The starting design is a nanobody that rests all three of its CDR loops on a largely helical surface of its target, a phage integrase N-terminal SAM-like domain-containing protein from Actinomycetes.

Target sequence: METILLAPSASLPVEDRLHLAIAAYLARYKDLSRKHAATDLRAFVSWCQERGLQPLQAQRPHIELYVRWMQEQARYKPSTVSRRLSVVIGFFRTCVIDGVLEHSPADYVRRPHVPPESPTLA

Starting nanobody: QVQLQESGGGLVQAGGSLRLSCAASGTTFFLVDMGWYRQAPGKERELVASISFEGSTNYADSVKGRFTISRDNAKNTVYLQMNSLKPEDTAVYYCAVLGGGGGDDYDDPDYWGQGTQVTVSS

Predicted complex (target, then binder):
């Protein structure tokens, strides 16, 4: 069994690499924003896991399928779909910045239209 | 698919203790907020305790000082240690995953276990 060391992330088991990448992304948030970002990112990771897809191996078509799944199967509000996609995009950008990935699979994902939300007048 | 399995319920004398466990699968547990709820006969289900993915805890006033929620990310398990039990603690106790739905309700339960009965006799 491989011993866990203070080695660079590339030498870690796959699960540990994912956990470190997620922790690095979440470190940019505080308090309630971190909780929300963690929840939104968990949705993507769970979607991948249910389909046997490793999140760090996702490609652009997988991310577009995730958006479609959120719209058509999970039936999330358009604003939720947009927010959760933004978290996924930010996660993969952080992976590129931190050298976990060479390229982001999310760079050219088409963003769904989000109708303006009707404000509630108080 | 998220699945939650509660265990540890049973019959106990007033003043006694029980420890409930909830094993989670099908979710990225280290990113999930968890809660324990209870429902007494003829009453609405109520939050007993919650724990964030970072370990921050919250308790209903009726159980503060007597109950302790904790988590073990290595075992994908959340616990509820119930001390100084009273007959009014009698209920079905449910484990829940919080904030996984498609909205702004990050603290709302999204997935539920089947429940475990706790009965406290006088």
């Amino acid at each position: 069994m491989e011993t866990i060391l203070l080695a660079p992330s590339a030498s870690l088991p796959v699960e540990d690499r994912l956990h470190l990448a997620i922790a690095a992304y979440l470190a940019r948030y505080k308090d309630l924003s971190r909780k929300h970002a963690a929840t939104d990112l968990r949705a993507f990771v769970s979607w991948c896991q249910e389909r046997g897809l490793q999140p760090l191996q996702a490609q652009r078509p997988h991310i577009e399928l995730y958006v479609r799944w959120m719209q058509e199967q999970a039936r999330y509000k358009p604003s939720t779909v947009s927010r959760r996609l933004s978290v996924v995009i930010g996660f993969f950008r952080t992976c590129v910045i931190d050298g976990v990935l060479e390229h982001s699979p999310a760079d050219y994902v088409r963003r769904p239209h989000v109708p303006p939300e009707s404000p509630t007048l108080a | 698919q998220v699945q939650l399995q509660e265990s540890g319920g049973g019959l106990v004398q007033a003043g006694g203790s029980l420890r409930l466990s909830c094993a989670a699968s099908g979710t990225t547990f280290f990113l999930v907020d968890m809660g324990w709820y209870r429902q007494a006969p003829g009453k609405e289900r109520e939050l007993v305790a919650s724990i964030s993915f970072e370990g921050s805890t919250n308790y209903a006033d009726s159980v503060k000082g007597r109950f302790t929620i904790s988590r073990d990310n290595a075992k994908n398990t959340v616990y509820l240690q119930m001390n100084s039990l009273k007959p009014e603690d009698t209920a079905v106790y449910y484990c829940a995953v919080l904030g996984g739905g498609g909205g702004d309700d990050y603290d709302d339960p999204d997935y539920w276990g089947q429940g475990t009965q706790v009965t406290v006799s006088s």

All structures and outcomes here are predictions from models, untested by experiment. Residues are numbered sequentially along each chain, not by an antibody scheme.

In CDR1, Phe30 lies against the target's His19 and Ile22. Thr27, Thr28, Leu31 and Val32 gather around target Arg42, and Asp33 forms a salt bridge with target Lys35. In CDR2, Phe53 covers the target's Leu26, Arg34 and Ala38, while Glu54 pairs with that same arginine. In CDR3, Tyr106 nestles against the target's His36, Thr39 and Asp40, hydrogen bonding to Asp40 and Arg83. The nanobody's Asp104 and Asp107 pair with target Arg83 and Lys35 respectively, and its Gly101 backbone bonds to target Arg84. Each candidate is built from, and compared with, the best design so far, called the working design.

The first candidate, G102R+D110E, is predicted to improve binding. In CDR3, Asp110 has no stable partner, whereas Glu110, one methylene longer, reaches a salt bridge with target Arg42. Arg102, like the glycine before it, only grazes the surface around target Tyr76 and Thr80. The salt bridge is a plausible explanation, although the two mutations are not separated. Both enter the working design.

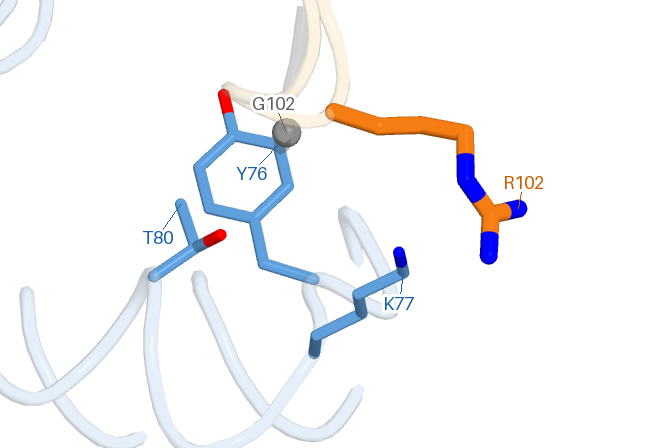
G102R is shown with the old residue in gray, the new one in orange, and target Tyr76, Lys77 and Thr80 in blue. Dashes in these pictures mark polar contacts in a single prediction; the description keeps to bonds found in a majority of the models.

T28I+G100D is a poorer predicted binder and is set aside. In the working design, Thr28 touches target Val45 and the Gly100 backbone bonds to target Arg84. The candidate cannot be placed reliably, so there are no new contacts to show whether the larger side chain in CDR1 or the lost glycine in CDR3 matters more.

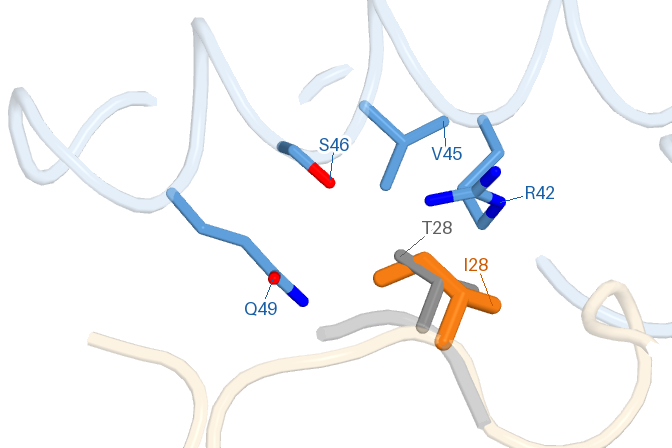
T28I is shown with target Arg42, Val45, Ser46 and Gln49.

D33S+F53W+G101P+Y106F is predicted to impair binding severely. It removes a charge paired with target Lys35, enlarges the ring lying on target Leu26 and Ala38, stiffens CDR3, and deletes the hydroxyl suited to bonding with target Asp40 and Arg83. No dependable pose emerges, and the loss cannot be pinned on one mutation. The working design stays.

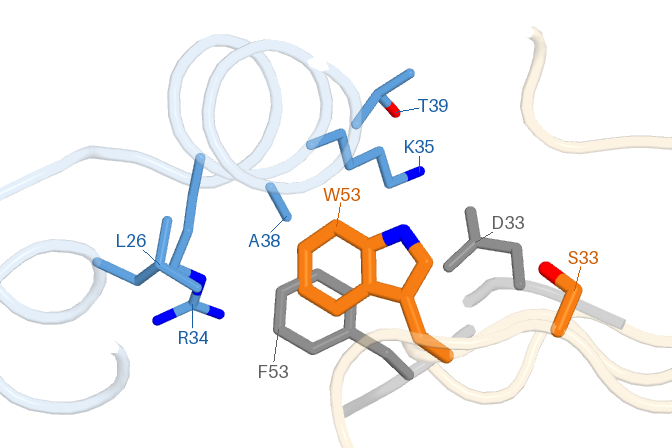
F53W and D33S appear with target Leu26, Arg34, Lys35, Ala38 and Thr39.

Y106N gives a poorer predicted binder and is dropped. Tyrosine offers both a broad ring against target His36 and Thr39 and a polar tip for target Asp40 and Arg83. Asparagine is polar but probably too short to do either job, though its placement is too uncertain to confirm this.

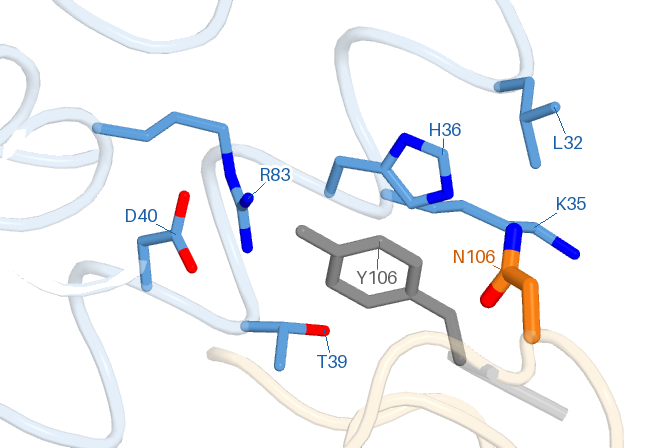
Y106N is drawn with target Leu32, Lys35, His36, Thr39, Asp40 and Arg83.

F30Y is predicted to improve binding and is carried forward. Tyr30 lies against target His19 and Ile22, just as phenylalanine does. Its hydroxyl may suit the partly polar surroundings of a histidine, but no new contact accounts for the gain.

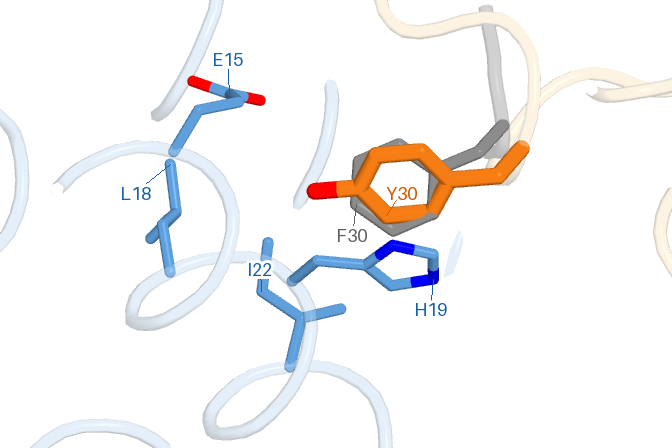
F30Y is shown with target Glu15, Leu18, His19 and Ile22.

D33Q makes a better predicted binder and joins the working design. This CDR1 residue trades its packing and salt bridge with target Lys35 for a hydrogen bond to the same lysine. Since the nanobody's Asp107 already pairs with that charge, a neutral amide may serve here at a lower cost in shed water than a second carboxylate.

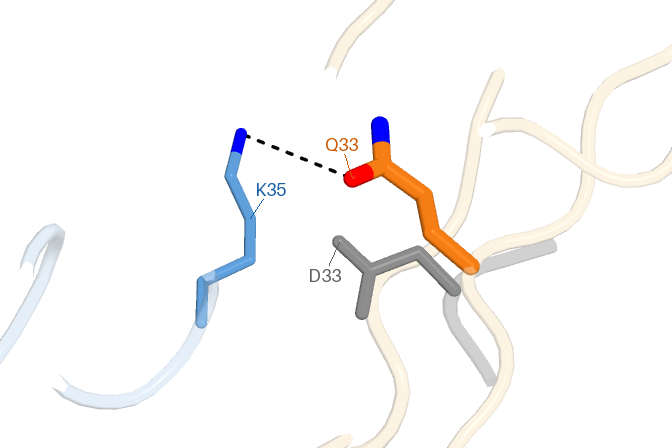
D33Q appears with target Lys35.

With Q33E+D107G, the prediction is impaired binding. Both positions lose their hold on target Lys35, and Glu33 does not take over the salt bridge that Asp107 gives up. The nanobody's Ser52 now touches the lysine and its Gly100 backbone bonds to target Arg84, apparently without making up the difference. Neither mutation is kept.

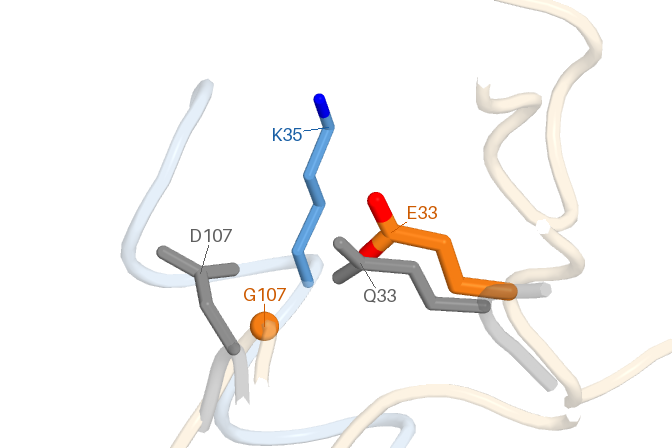
Q33E and D107G are drawn with target Lys35.

E54D is predicted to improve binding and is retained. The shorter CDR2 side chain gives up the salt bridge with target Arg34 and merely brushes it. Meanwhile, Gln33 moves its hydrogen bond from target Lys35 to Thr39, and the nanobody's Gly103 loses a backbone bond to target Arg83. These contacts do not explain the gain, but they suggest that the Arg34 salt bridge is dispensable.

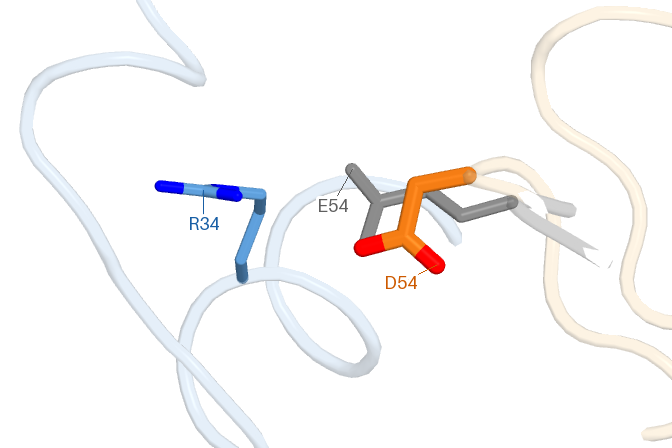
E54D is shown with target Arg34.

Q33S+S56G+G101V+R102G is a better predicted binder and becomes the working design. Ser33 only skims target Lys35, giving up glutamine's packing there and its bond to target Thr39. Gly102 relinquishes the contacts that arginine has by now made with target Ala74, Arg75 and Tyr76. The nanobody's position 56 still has no regular partner, and Val101 stays peripheral.

Elsewhere in the nanobody, Val32 leaves target Arg42, the Gly103 backbone regains its bond to target Arg83, and Asp104 gains a salt bridge with target Lys77. CDR3 may therefore be better seated, though no single mutation can take the credit.

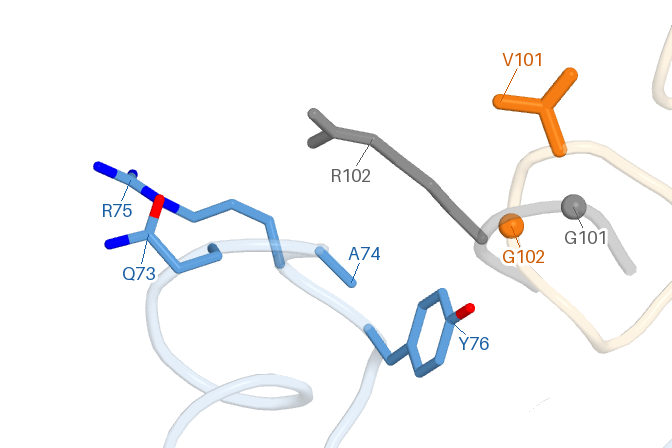
R102G and G101V appear with target Gln73, Ala74, Arg75 and Tyr76.

G103S is predicted to impair binding greatly and is discarded. Glycine's backbone bond to target Arg83 disappears, leaving serine in only faint contact, while the nanobody's Val32 returns to target Arg42. Glycine can adopt backbone angles that other residues resist, and the loop may need that freedom to make this bond.

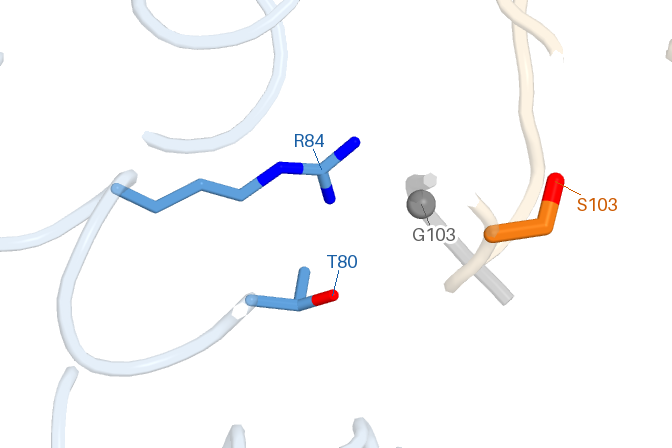
G103S is drawn with target Thr80 and Arg84.

S52Q+E110D yields a much poorer predicted binder. In CDR2, Gln52 presses more closely on target Lys35 than serine does, and Asp54 pairs with target Arg34. Target Arg42, however, loses both its salt bridge with nanobody position 110 and a backbone hydrogen bond from nanobody Leu98, gaining only contact with Val32. This fits a need for glutamate's reach, although Gln52 may also contribute. The pair is not adopted.

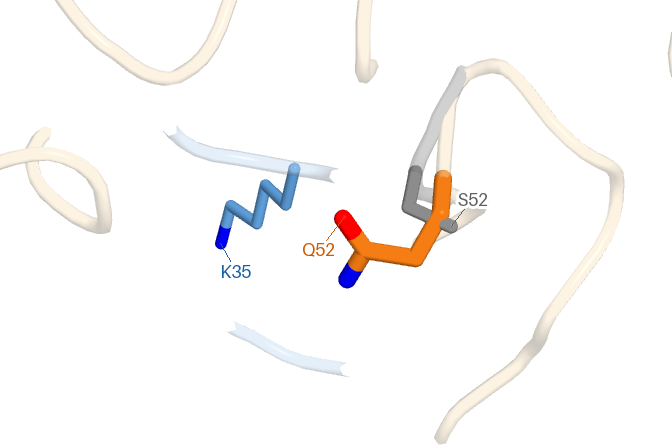
S52Q is shown with target Lys35.

Y30K is predicted to impair binding sharply, so tyrosine stays. The ring lying on target His19 and Ile22 gives way to a flexible, positively charged chain, and the nanobody has no well-defined pose. Lost aromatic packing is a likely cause, perhaps compounded by adding positive charge near a basic surface.

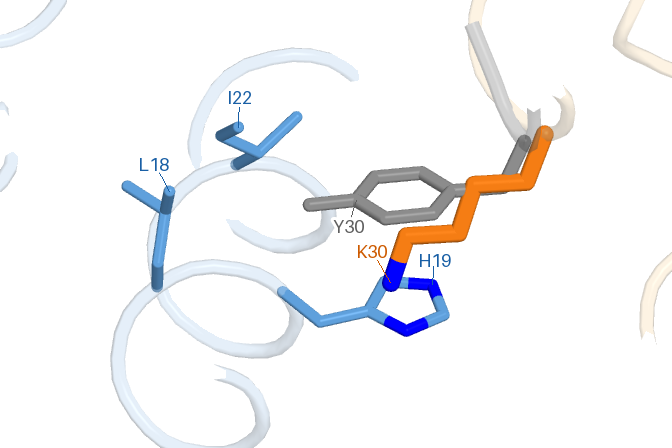
Y30K, overlaid on the earlier design's pose, appears with target Leu18, His19 and Ile22.

G103I is a far poorer predicted binder and is rejected. Isoleucine makes no lasting target contact, and the backbone bonds from position 103 to target Arg83 and from Leu98 to target Arg42 both vanish. New contacts through the nanobody's Val32, Asp54 and Gly100 do not compensate. With both a small polar and a larger hydrophobic replacement faring badly, glycine itself seems to be what matters.

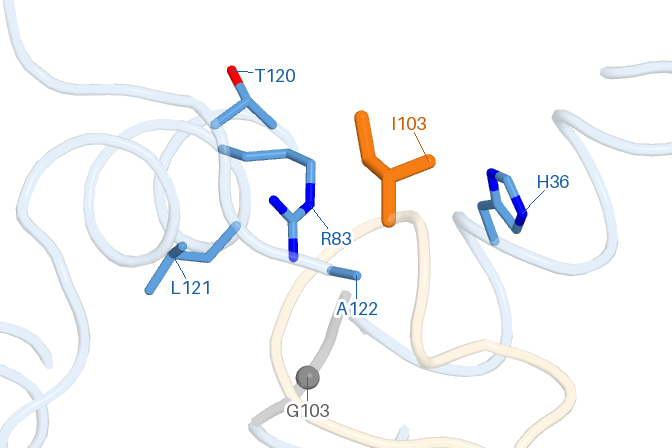
G103I is shown with target His36, Arg83, Thr120, Leu121 and Ala122, with the old nanobody overlaid on the new pose.

For Y30N+G102H, binding is predicted to be greatly impaired, and the working design is unchanged. Asparagine removes the ring from target His19 and Ile22, while histidine adds bulk where glycine skims target Tyr76 and Thr80. The result agrees with an aromatic preference at position 30, but the pose is uncertain and either mutation could be responsible.

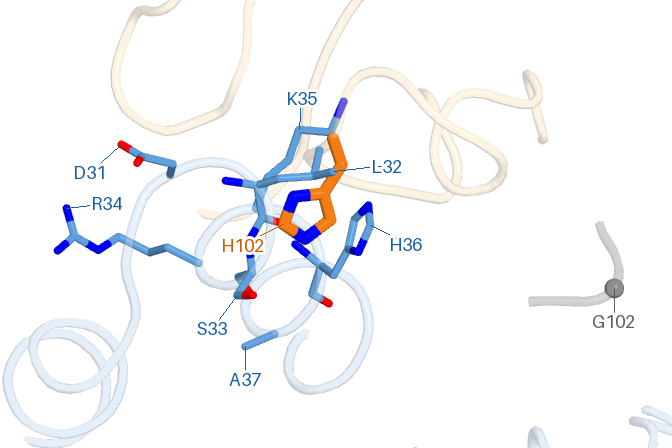
G102H, overlaid on the earlier design's pose, is drawn with target Asp31 through Ala37.

S33D+V101G+G102D+E110D is a poorer predicted binder and is not kept. Asp33 restores a salt bridge with target Lys35, the Gly101 backbone bonds to target Arg84, and Asp102 engages target Tyr76, Lys77 and Thr80. Further contacts appear elsewhere, but Asp110 again fails to hold target Arg42. That loss, or the cost of stripping water from added charges, may outweigh the gains: more contacts need not mean a better design.

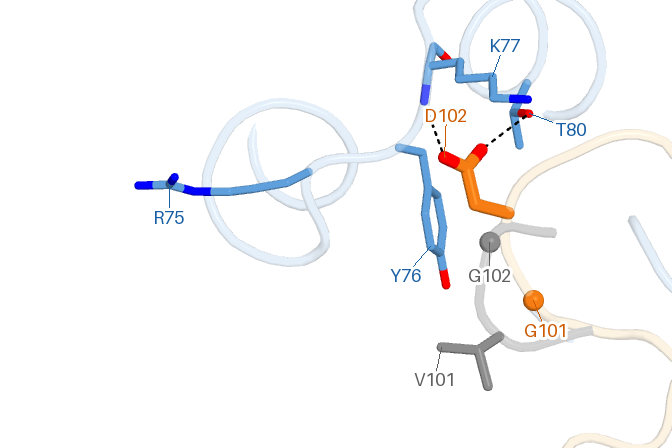
G102D and V101G appear with target Arg75, Tyr76, Lys77 and Thr80.

S33N leaves predicted binding about the same. Where serine scarcely meets target Lys35, asparagine rests against it and hydrogen bonds to its backbone and to target Thr39. The nanobody's Val32 and Asp54 also gain contacts. The new hydrogen bonds may simply replace equally good ones to water, and the working design keeps serine.

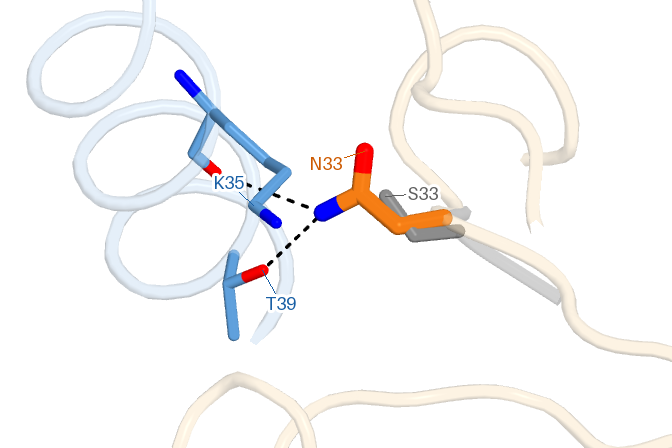
S33N is shown with target Lys35 and Thr39.

G102L is predicted to impair binding severely and is left behind. Glycine makes only glancing contact with target Tyr76 and Thr80, and the leucine candidate cannot be positioned with confidence, so contacts offer no explanation. Size alone is unlikely to be the cause, since an earlier working design accommodates arginine here. A hydrophobic side chain may suit this loop poorly, particularly beside Val101.

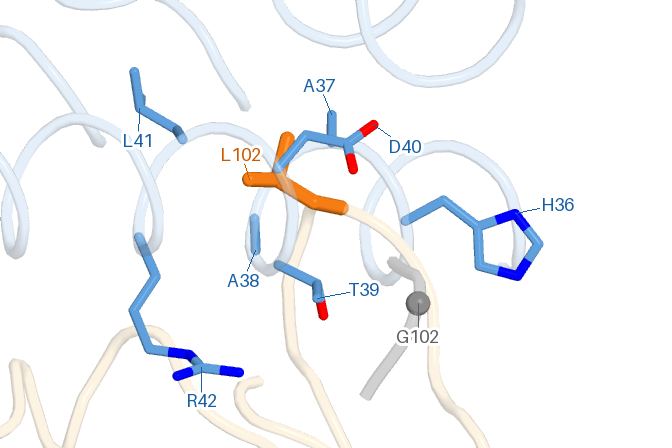
G102L, overlaid on the earlier design's pose, appears with target His36 through Arg42.

Y106W produces a poorer predicted binder, and tyrosine remains. Tryptophan still lies against target His36, Thr39 and Arg83, but loses the packing on Asp40 and the hydrogen bonds to Asp40 and Arg83. This site appears to reward tyrosine's hydroxyl as well as its ring.

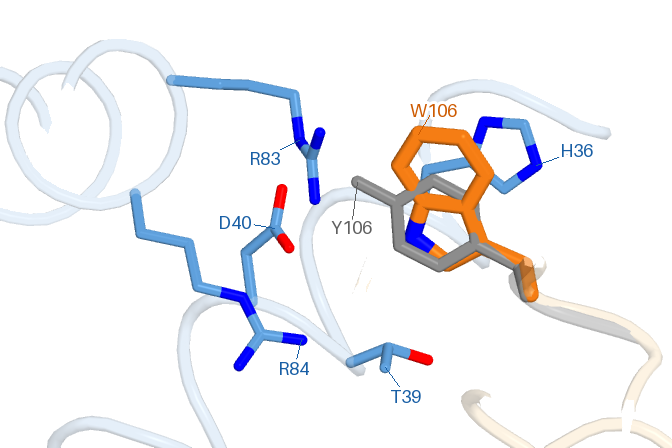
Y106W is drawn with target His36, Thr39, Asp40, Arg83 and Arg84.

The best design overall is the one reached with Q33S+S56G+G101V+R102G, which differs from the start by F30Y+D33S+E54D+S56G+G101V+D110E. It is a far better predicted binder than the starting nanobody, and its interface is modelled with confidence.

Final nanobody: QVQLQESGGGLVQAGGSLRLSCAASGTTFYLVSMGWYRQAPGKERELVASISFDGGTNYADSVKGRFTISRDNAKNTVYLQMNSLKPEDTAVYYCAVLGGVGGDDYDDPEYWGQGTQVTVSS

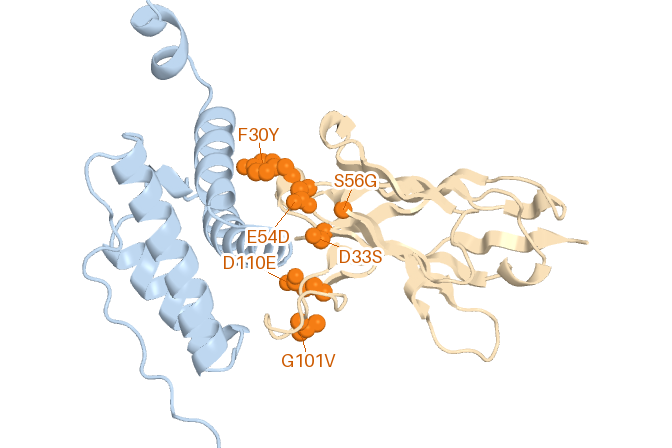
The whole final complex shows the target in pale blue, the nanobody in pale orange, and side chains that differ from the start as orange spheres.

Against this target, the predictions favor aromatic packing on the helices, supported by well-placed acidic residues. The nanobody's Tyr30 and Leu31 cover the patch around target Ile22, and its Phe53 lies over target Leu26 and Ala38. Tyr106 supplies both a ring and hydrogen bonds to target Asp40 and Arg83. The nanobody's Asp104, Asp107 and Glu110 meet target Lys77, Lys35 and Arg42 respectively, with glutamate's length apparently needed at 110. Backbone bonds from Leu98 to target Arg42 and from Gly103 to target Arg83 complete the interface.

The predictions also favor a neutral polar residue at nanobody position 33 and the shorter acid at 54, so not every available salt bridge is worth making. They argue against removing the ring at 30, replacing Tyr106, putting leucine at 102, or giving up the glycine at 103.